The target was a WD40 repeat domain-containing protein from Streptomyces.

Target sequence: MTGHTGAVRCVTFSPDGQLVASTGDDATVRFWSPVAGRPLGKPLTGHHGPVTGVSFAPNGGLLSTTGTDRTLRLWPHPAI

Starting antibody Fv, numbered sequentially along each chain: VH: QVQLKESGPGLVAPSQSLSITCTVSGFSLPYYAVNWVRQPPGKGLEWLGMIRSRGSASYNSALKSRLSISKDNSKSQVFLKMNSLHTDDTARYYCARKEINYTEYWGQGTTLTVSS VL: DIQMTQSPASLSASVGETVTITCRASGNIYNALAWYQQKQGKSPQLLVYYGSRLEDGVPSRFSGSGSGTQYSLKINSLQPEDFGSYYCQHSFLTPYTFGGGTKLEIK

Predicted structure:
């Protein structure tokens, strides 16, 4: 899986195992299909600097990220 | 080229059932969700439901008891079925490929008229 | 279910004017908001996704903004080809409801 234009910092599976979320030095959050081995949708942007952590909410609906910009952000997580 | 094309019966009597087929090309159904949306003449867009990449479906709450969405991955087809039709179900019906948080590719739609 | 309240329902403006269309969600949708343009007789076309991101090929006179429950589509310097209908839709949690639409008529 490639698409980040810098180091990948964190990766995690969604609770149902159908998605992988990754974060990187390029300040993006990206989604991947583990089955297809390919990116899904367009990158999420908003952090000002490397995105260092990512976690899915257990019940779905939200994804949280942390960055070196000292912010925690909430994102809608994809329903696929 | 990503394409979706709806085909359906055109005209159906009230109380009958609707079956519309969405045939897709340029992408693989197992990896994407597909939305169904309708638009009555002169009115707005109404989301009907979605089938997910793994085959589970979600439906418009008001229509859920009458709707069924399924697919055949090997035929690149998604199916919309609606029972107990009313004249209010007269609309143009679209299928559309969903990305993460938006719908990027739409079919041209097919018109259903429900009339005696 | 999250409902989308879109206003105005119709709008008349002259070429060159700036207009704004708004959508309010009945609950937080976390920028899972898209704007579509529909010209008469055609399928909807994506203009804006994730609240503020322009789809490729959409003129820069279109812009989306907002967060939480309040979102807007702004069209600067209206052109004759901008005539048509505009819809917002959220994609946070199903059902993915649309706003009621705005018909934009060019004077």
């Amino acid at each position: 899986m490639t698409g980040h234009t810098g180091a990948v910092r964190c990766v995690t599976f969604s609770p149902d195992g159908q998605l992988v979320a990754s974060t990187g030095d390029d300040a993006t959050v990206r989604f991947w299909s583990p089955v297809a081995g390919r990116p899904l949708g367009k990158p999420l942007t908003g952090h000002h600097g490397p995105v260092t952590g990512v976690s899915f909410a257990p019940n779905g609906g939200l994804l949280s990220t942390t960055g070196t910009d000292r912010t925690l952000r909430l994102w809608p997580h994809p329903a696929i | 080229q990503v394409q979706l094309k709806e085909s359906g019966p055109g005209l159906v009597a009230p109380s009958q059932s609707l079956s519309i087929t969405c045939t897709v090309s340029g992408f693989s159904l197992p990896y994407y969700a597909v939305n169904w949306v309708r638009q009555p003449p002169g009115k707005g867009l109404e989301w009907l439901g979605m089938i997910r990449s793994r085959g589970s479906a979600s439906y418009n709450s008001a229509l859920k008891s009458r709707l069924s969405i399924s697919k055949d991955n090997s035929k690149s087809q998604v199916f919309l079925k609606m029972n107990s039709l009313h004249t209010d179900d007269t609309a143009r019906y679209y299928c559309a490929r969903k990305e993460i948080n938006y719908t990027e590719y739409w079919g041209q739609g097919t018109t259903l008229t429900v009339s005696s | 279910d999250i409902q989308m309240t879109q206003s105005p329902a119709s709008l008349s403006a002259s070429v060159g004017e700036t207009v704004t269309i708004t959508c309010r969600a009945s609950g937080n949708i976390y920028n899972a908001l898209a704007w579509y343009q529909q010209k008469q007789g055609k399928s909807p076309q994506l203009l804006v996704y994730y609240g503020s991101r322009l789809e490729d090929g959409v003129p820069s006179r279109f812009s989306g903004s907002g967060s939480g429950t309040q979102y807007s589509l702004k069209i600067n310097s209206l052109q004759p080809e901008d005539f048509g209908s505009y819809y917002c839709q959220h994609s946070f949690l199903t059902p993915y409801t649309f706003g009621g639409g705005t018909k934009l008529e060019i004077k």

All structures and effects on binding described here are computed estimates, and none has been tested experimentally.

## Design 1: VL S52->N

The starting Fv served as the first template, the running best on which mutations were made. Its VL S52, in CDR-L2, had no stable contact with the target. Predicted affinity was essentially unchanged by S52->N, and the template was kept. Asparagine also stayed clear of the target, which probably explains why the exchange of polar side chains mattered little.

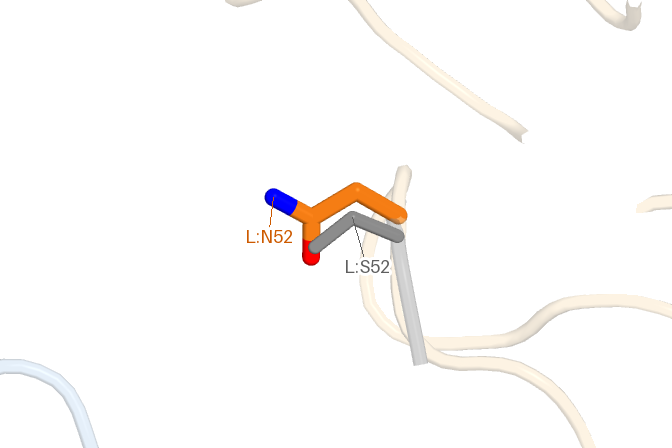
VL S52->N, with no target residue near enough to draw; close-ups show the old side chain in gray, the new one in orange and target residues in blue. Only one of the repeated predictions is pictured each time, with dashes for its possible hydrogen bonds; the description keeps to bonds found in a majority of the models.

## Design 2: VL Y50->V

VL Y50, in CDR-L2, lay against target L44, W75 and P76. Valine here was predicted to diminish binding sharply and was not retained. The complex could not be modeled with confidence, so no new contacts could be assigned. A short, branched side chain probably could not cover this nonpolar patch as the aromatic ring had.

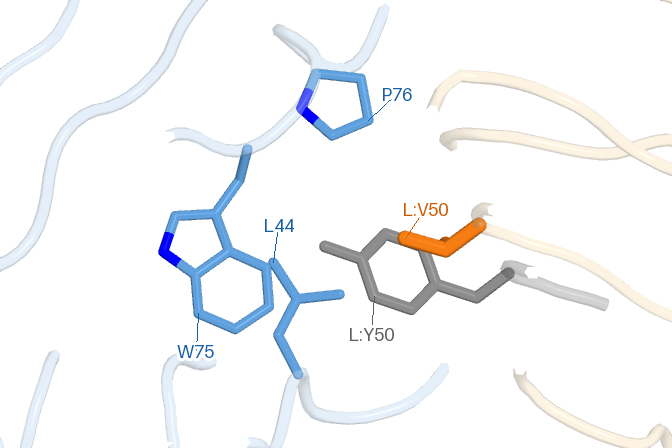
VL Y50->V with target L44, W75 and P76.

## Design 3: VH M50->L

VH M50, in CDR-H2, made no persistent contact with the target. With leucine in its place, predicted affinity stayed about level and the template stood. Leucine did not engage the target either, although VH Y102 gained contact with target K42. The position apparently accepted either hydrophobic residue.

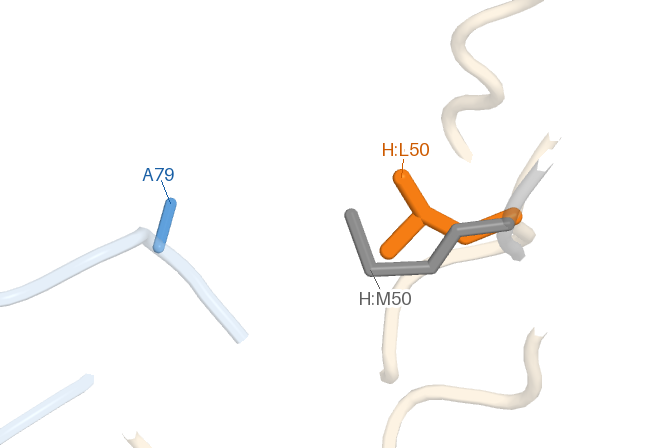
VH M50->L with target A79.

## Design 4: VL Y30->L

In CDR-L1, VL Y30 rested on the target strand residues L62 and L74. Predicted affinity decreased steeply with leucine, and the mutation was dropped. No reliable binding arrangement emerged. Because leucine is itself hydrophobic, the result suggested that the site needed the reach or flat face of tyrosine as well as nonpolar character.

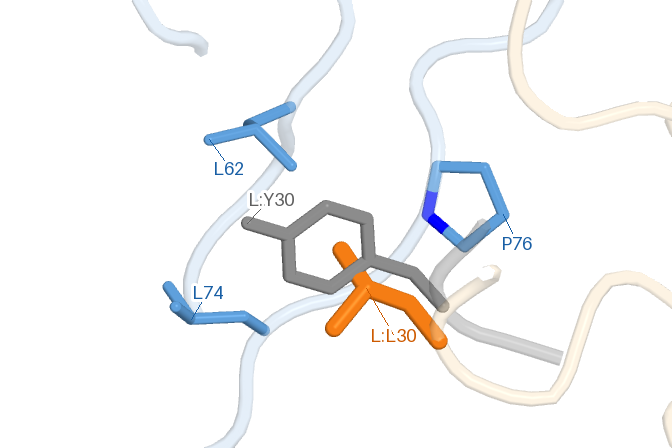
VL Y30->L with target L62, L74 and P76.

## Design 5: VH N101->V / VL Y30->H

VH N101, in CDR-H3, only grazed target P76, while VL Y30 covered target L62 and L74. Together, the mutations were predicted to diminish binding, and neither was kept. The placement of the Fv was uncertain. The smaller, more polar histidine ring may have suited the target leucines poorly, but a cost from valine could not be excluded.

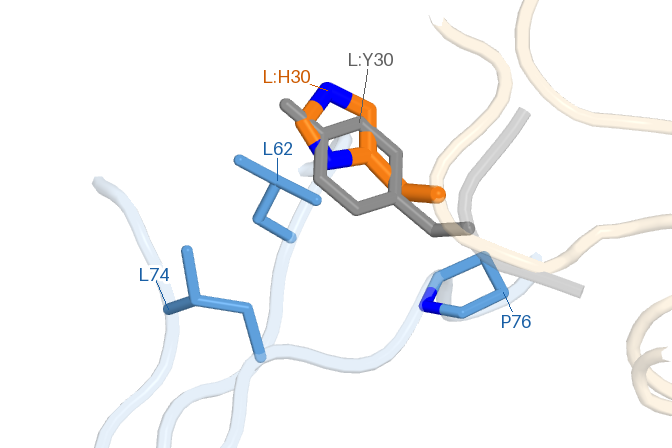
VL Y30->H, one mutation of the pair, with target L62, L74 and P76.

## Design 6: VL R53->Q

VL R53, in CDR-L2, formed hydrogen bonds with target T45, including its backbone. Glutamine increased predicted affinity, and this design became the template.

Q53 preserved the bonds to T45, added one to the backbone of target P43 and fitted against target L44 and T45. Elsewhere, VH N101 met target P76 and bonded to the target H77 backbone, VH Y102 bonded to the target K42 backbone, and VL F92 lost contact with target G61. An amide can both donate and accept hydrogen bonds, which may have matched the exposed backbone of this loop better than arginine, a donor only.

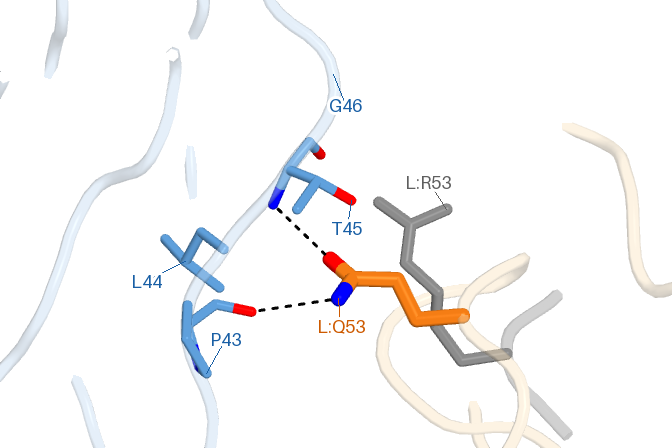
VL R53->Q with target P43, L44, T45 and G46.

## Design 7: VL A32->G

The methyl group of VL A32, in CDR-L1, sat against target P76. Its removal was predicted to boost binding, and G32 was carried forward alongside VL Q53.

Glycine had little contact with P76, and VH N101 and VL Y50 also lost their packing against it, as did VH I100 against target G41. In exchange, VL Y30 reached target W75, and VH Y32 regained the hydrogen bond and packing with target R38 seen in the starting Fv. The extra room or backbone freedom may have let the loops settle more favorably.

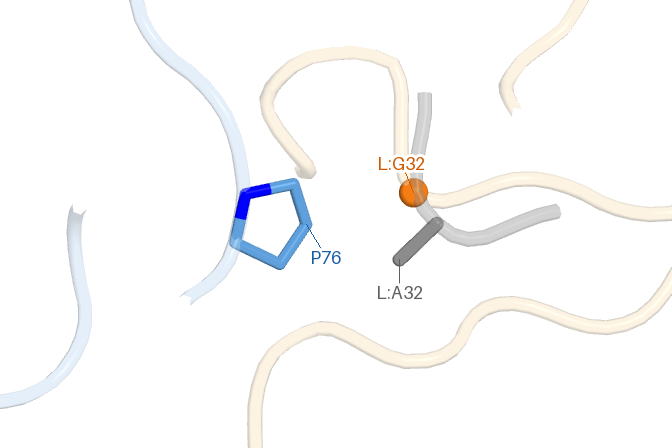
VL A32->G with target P76.

## Design 8: VL Y49->W

The framework residue VL Y49 lay along target K42. Predicted affinity decreased with tryptophan, so tyrosine stayed. W49 touched both K42 and target L44, while VH N101 and VL Y50 gained hydrogen bonds to the target backbone at A79 and P76, respectively. These added contacts did not explain the decrease; the larger ring may have crowded its neighbors.

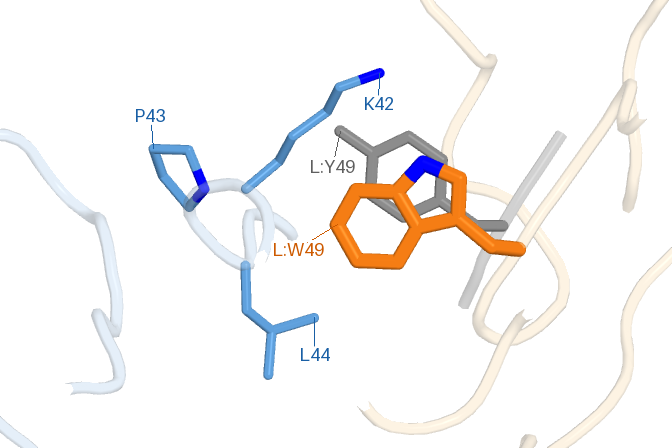
VL Y49->W with target K42, P43 and L44.

## Design 9: VL N31->Y

VL N31, in CDR-L1, was in contact with target W75. Substituting tyrosine had no appreciable effect on predicted affinity and was not adopted. The ring met the same tryptophan without finding another partner, so its added surface apparently offered no advantage.

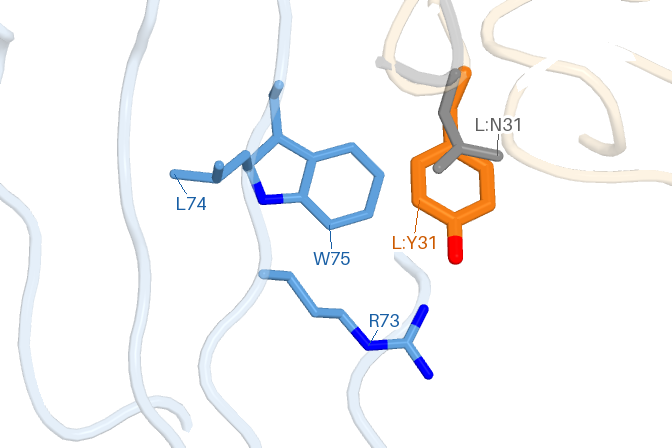
VL N31->Y with target R73, L74 and W75.

## Design 10: VH K98->R / VL Y30->G

VH K98, in CDR-H3, leaned against target A79, and VL Y30 now spanned target L62, L74, W75 and P76. A large decrease in predicted affinity followed the double mutation, which was discarded.

R98 only brushed A79, and G30 kept just marginal contact with L74, W75 and P76. VH N101 lost its bond to the target H77 backbone, and VH Y102 its packing against target K42. Removal of the tyrosine ring was a likely cause, given design 4, although the arginine was not tested separately.

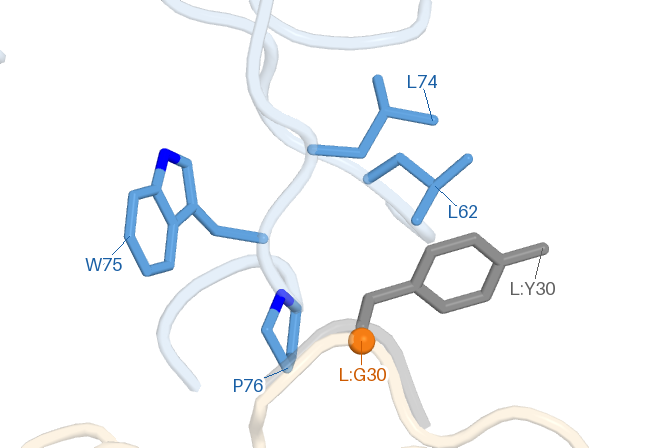
VL Y30->G, one mutation of the pair, with target L62, L74, W75 and P76.

## Design 11: VL Y50->W

In the current template, VL Y50 packed against target L44. Tryptophan was predicted neither to boost nor to diminish binding noticeably, and tyrosine was retained.

W50 extended over target F31, L44, W75 and P76. However, CDR-H3 lost the packing of VH K98 and the backbone hydrogen bond of VH I100 with target A79, as well as the bond from VH N101 to the target H77 backbone. Gains and losses may have canceled. Taken with design 2, this suggested that the position needed an aromatic ring but gained nothing from a larger one.

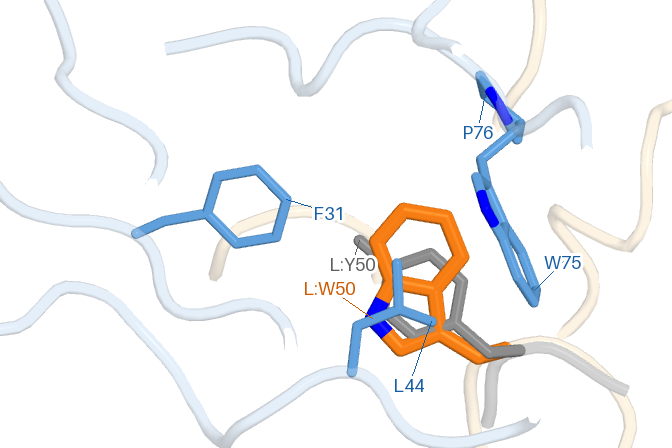
VL Y50->W with target F31, L44, W75 and P76.

## Design 12: VH R52->K

VH R52, in CDR-H2, lay against I80, the last residue of the target. Lysine gave a comparable predicted affinity, leaving the template unchanged. It kept the I80 contact, presumably because both side chains have a long aliphatic stem. VH Y32 disengaged from target R38 with no evident net cost.

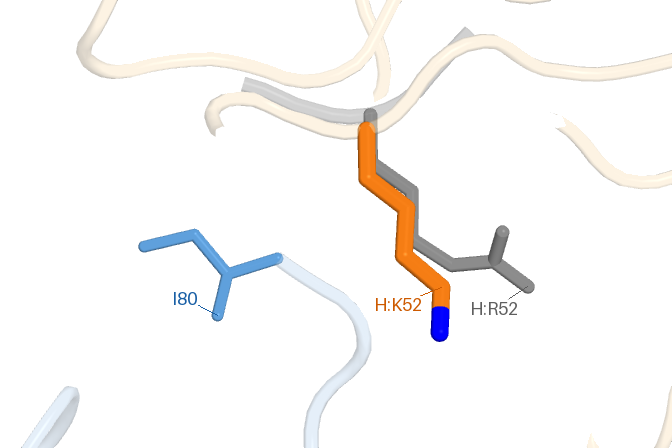
VH R52->K with target I80.

## Design 13: VH S53->Q / VH E104->D

VH S53, in CDR-H2, lightly touched target Q18 and I80, and VH E104, in CDR-H3, formed a salt bridge with target K42. This combination was predicted to diminish binding greatly and was set aside.

Q53 of VH packed against I80, but D104 scarcely reached K42. VH R54 lost its hydrogen bond to Q18, and VH K98 and I100 lost their interactions with target A79. New backbone-directed bonds, from VH E99 to target G41 and from VH N101 to target P76, evidently did not compensate. Aspartate may have been too short for the salt bridge, or glutamine too bulky for its site; the two effects were not separable.

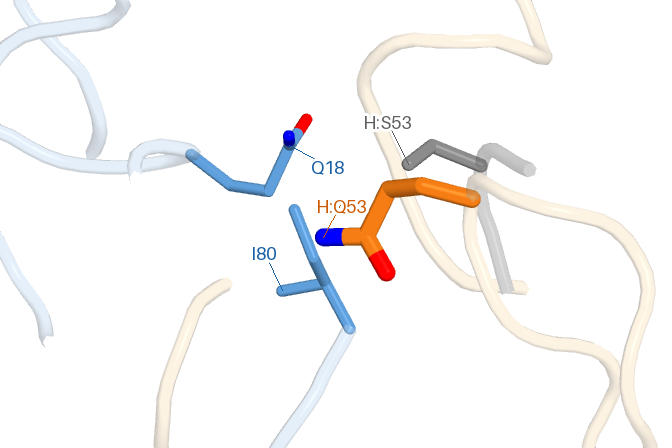
VH S53->Q, one mutation of the pair, with target Q18 and I80.

## Design 14: VL I29->T / VL Y96->K

VL I29 (CDR-L1) and VL Y96 (CDR-L3) made only glancing contact with target P76 and A79, respectively. Predicted affinity decreased when both were replaced, and the template was kept.

T29 remained at the fringe of P76, and K96 had no lasting target contact. The backbone bond between VH I100 and target A79 disappeared, as did the packing of VH Y102 against target K42. Either mutation may have acted indirectly, by removing hydrophobic support from the binding loops.

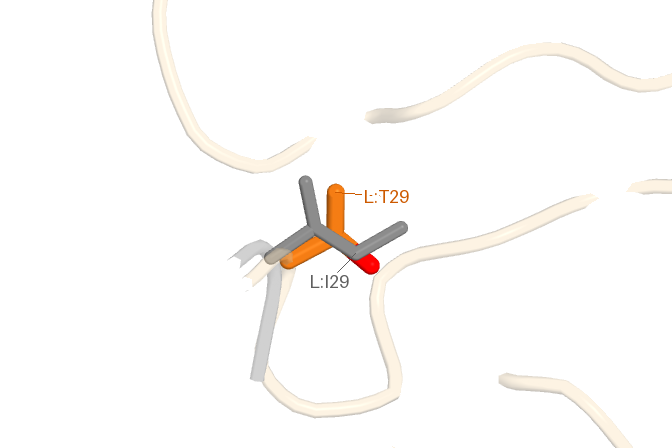
VL I29->T, one mutation of the pair, with no target residue near enough to draw.

## Design 15: VH K98->Q / VH I100->G

In CDR-H3, VH K98 contacted target A79. VH I100 placed its side chain against target F31, L40 and P78 and formed a backbone-to-backbone hydrogen bond with A79. The pair produced a large increase in predicted affinity, and both mutations entered the template.

Q98 only skimmed L40 and A79, while G100 gave up the side-chain packing but kept the backbone bond. VH M50 now met A79, VH S53 fitted against target I80, and VH R54 moved its hydrogen bond from target Q18 to the target D16 backbone. VH Y32 lost contact with target R38. Less bulk in CDR-H3 may have let the end of the target chain sit more snugly against VH, though removing the lysine charge could also have contributed.

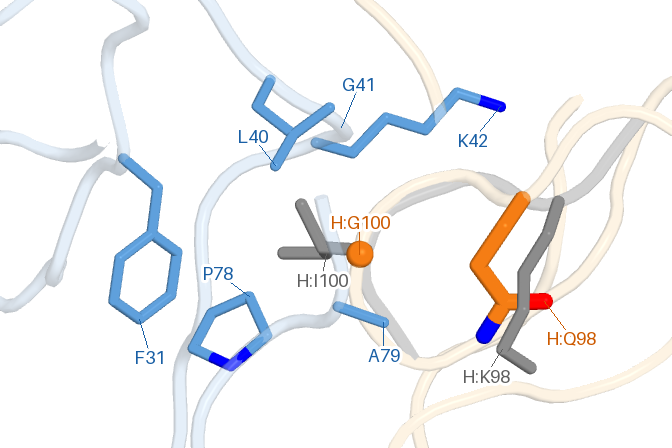
VH K98->Q / VH I100->G with target F31, L40, G41, K42, P78 and A79.

## Design 16: VL D56->T

VL D56, in CDR-L2, formed a salt bridge with target K42. Predicted affinity held roughly steady with threonine, and the mutation was not carried forward. T56 made only slight contact with K42. The bridge was probably dispensable because VL E55 and VH E104 also paired with this lysine in the template.

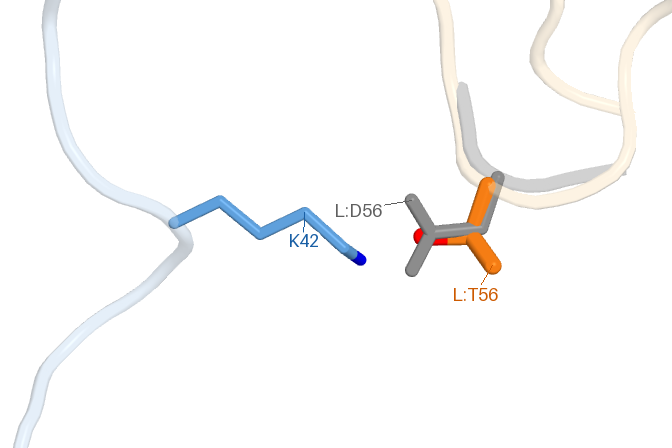
VL D56->T with target K42.

## Design 17: VH G100->M

VH G100 engaged the target through its backbone bond with A79. Methionine was predicted to diminish binding, so glycine remained.

M100 kept that bond and restored packing against target F31, L40 and P78, and VH Q98 gained contact with A79. However, VH M50 parted from A79 and VH N101 from P78. Since Q98 was present in both designs, the comparison supported a benefit from glycine itself: a bulky side chain here apparently cost more in overall fit than its contacts returned.

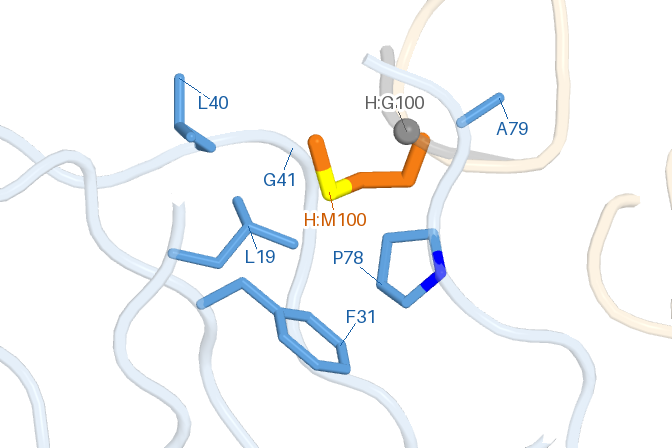
VH G100->M with target L19, F31, L40, G41, P78 and A79.

## Final design and target preferences

The best design overall was design 15, carrying VH K98->Q / VH I100->G / VL A32->G / VL R53->Q. Its interface was modeled with confidence, and its predicted affinity was far higher than that of the starting Fv.

Final sequence: VH: QVQLKESGPGLVAPSQSLSITCTVSGFSLPYYAVNWVRQPPGKGLEWLGMIRSRGSASYNSALKSRLSISKDNSKSQVFLKMNSLHTDDTARYYCARQEGNYTEYWGQGTTLTVSS VL: DIQMTQSPASLSASVGETVTITCRASGNIYNGLAWYQQKQGKSPQLLVYYGSQLEDGVPSRFSGSGSGTQYSLKINSLQPEDFGSYYCQHSFLTPYTFGGGTKLEIK

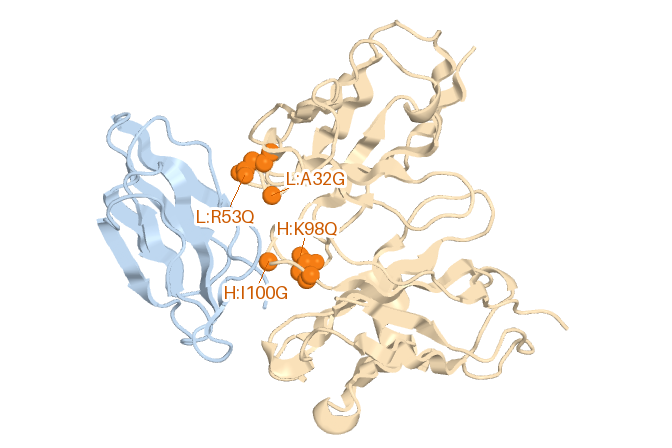
The whole final complex, with the target in pale blue, the binder in pale orange and side chains that differ from the start as orange spheres.

The predictions favored aromatic cover for the target's nonpolar surface: tyrosine at VL 30 over target L62, L74, W75 and P76, and tyrosine or tryptophan at VL 50 against target L44. Along the target loop from P43 to T45, they favored a neutral amide at VL 53. Target K42 was held by VL Y49 and by acidic side chains, of which VL D56 was expendable, whereas VH E104 was shortened only within an unfavorable pair.

Around target P76 to I80, the predictions favored small residues and backbone hydrogen bonds, with glycine at VL 32 and at VH 100, the latter accompanied by VH Q98. They argued against smaller side chains at VL 30 and VL 50, tryptophan at VL 49 and renewed bulk at VH 100, even where a larger side chain added contacts.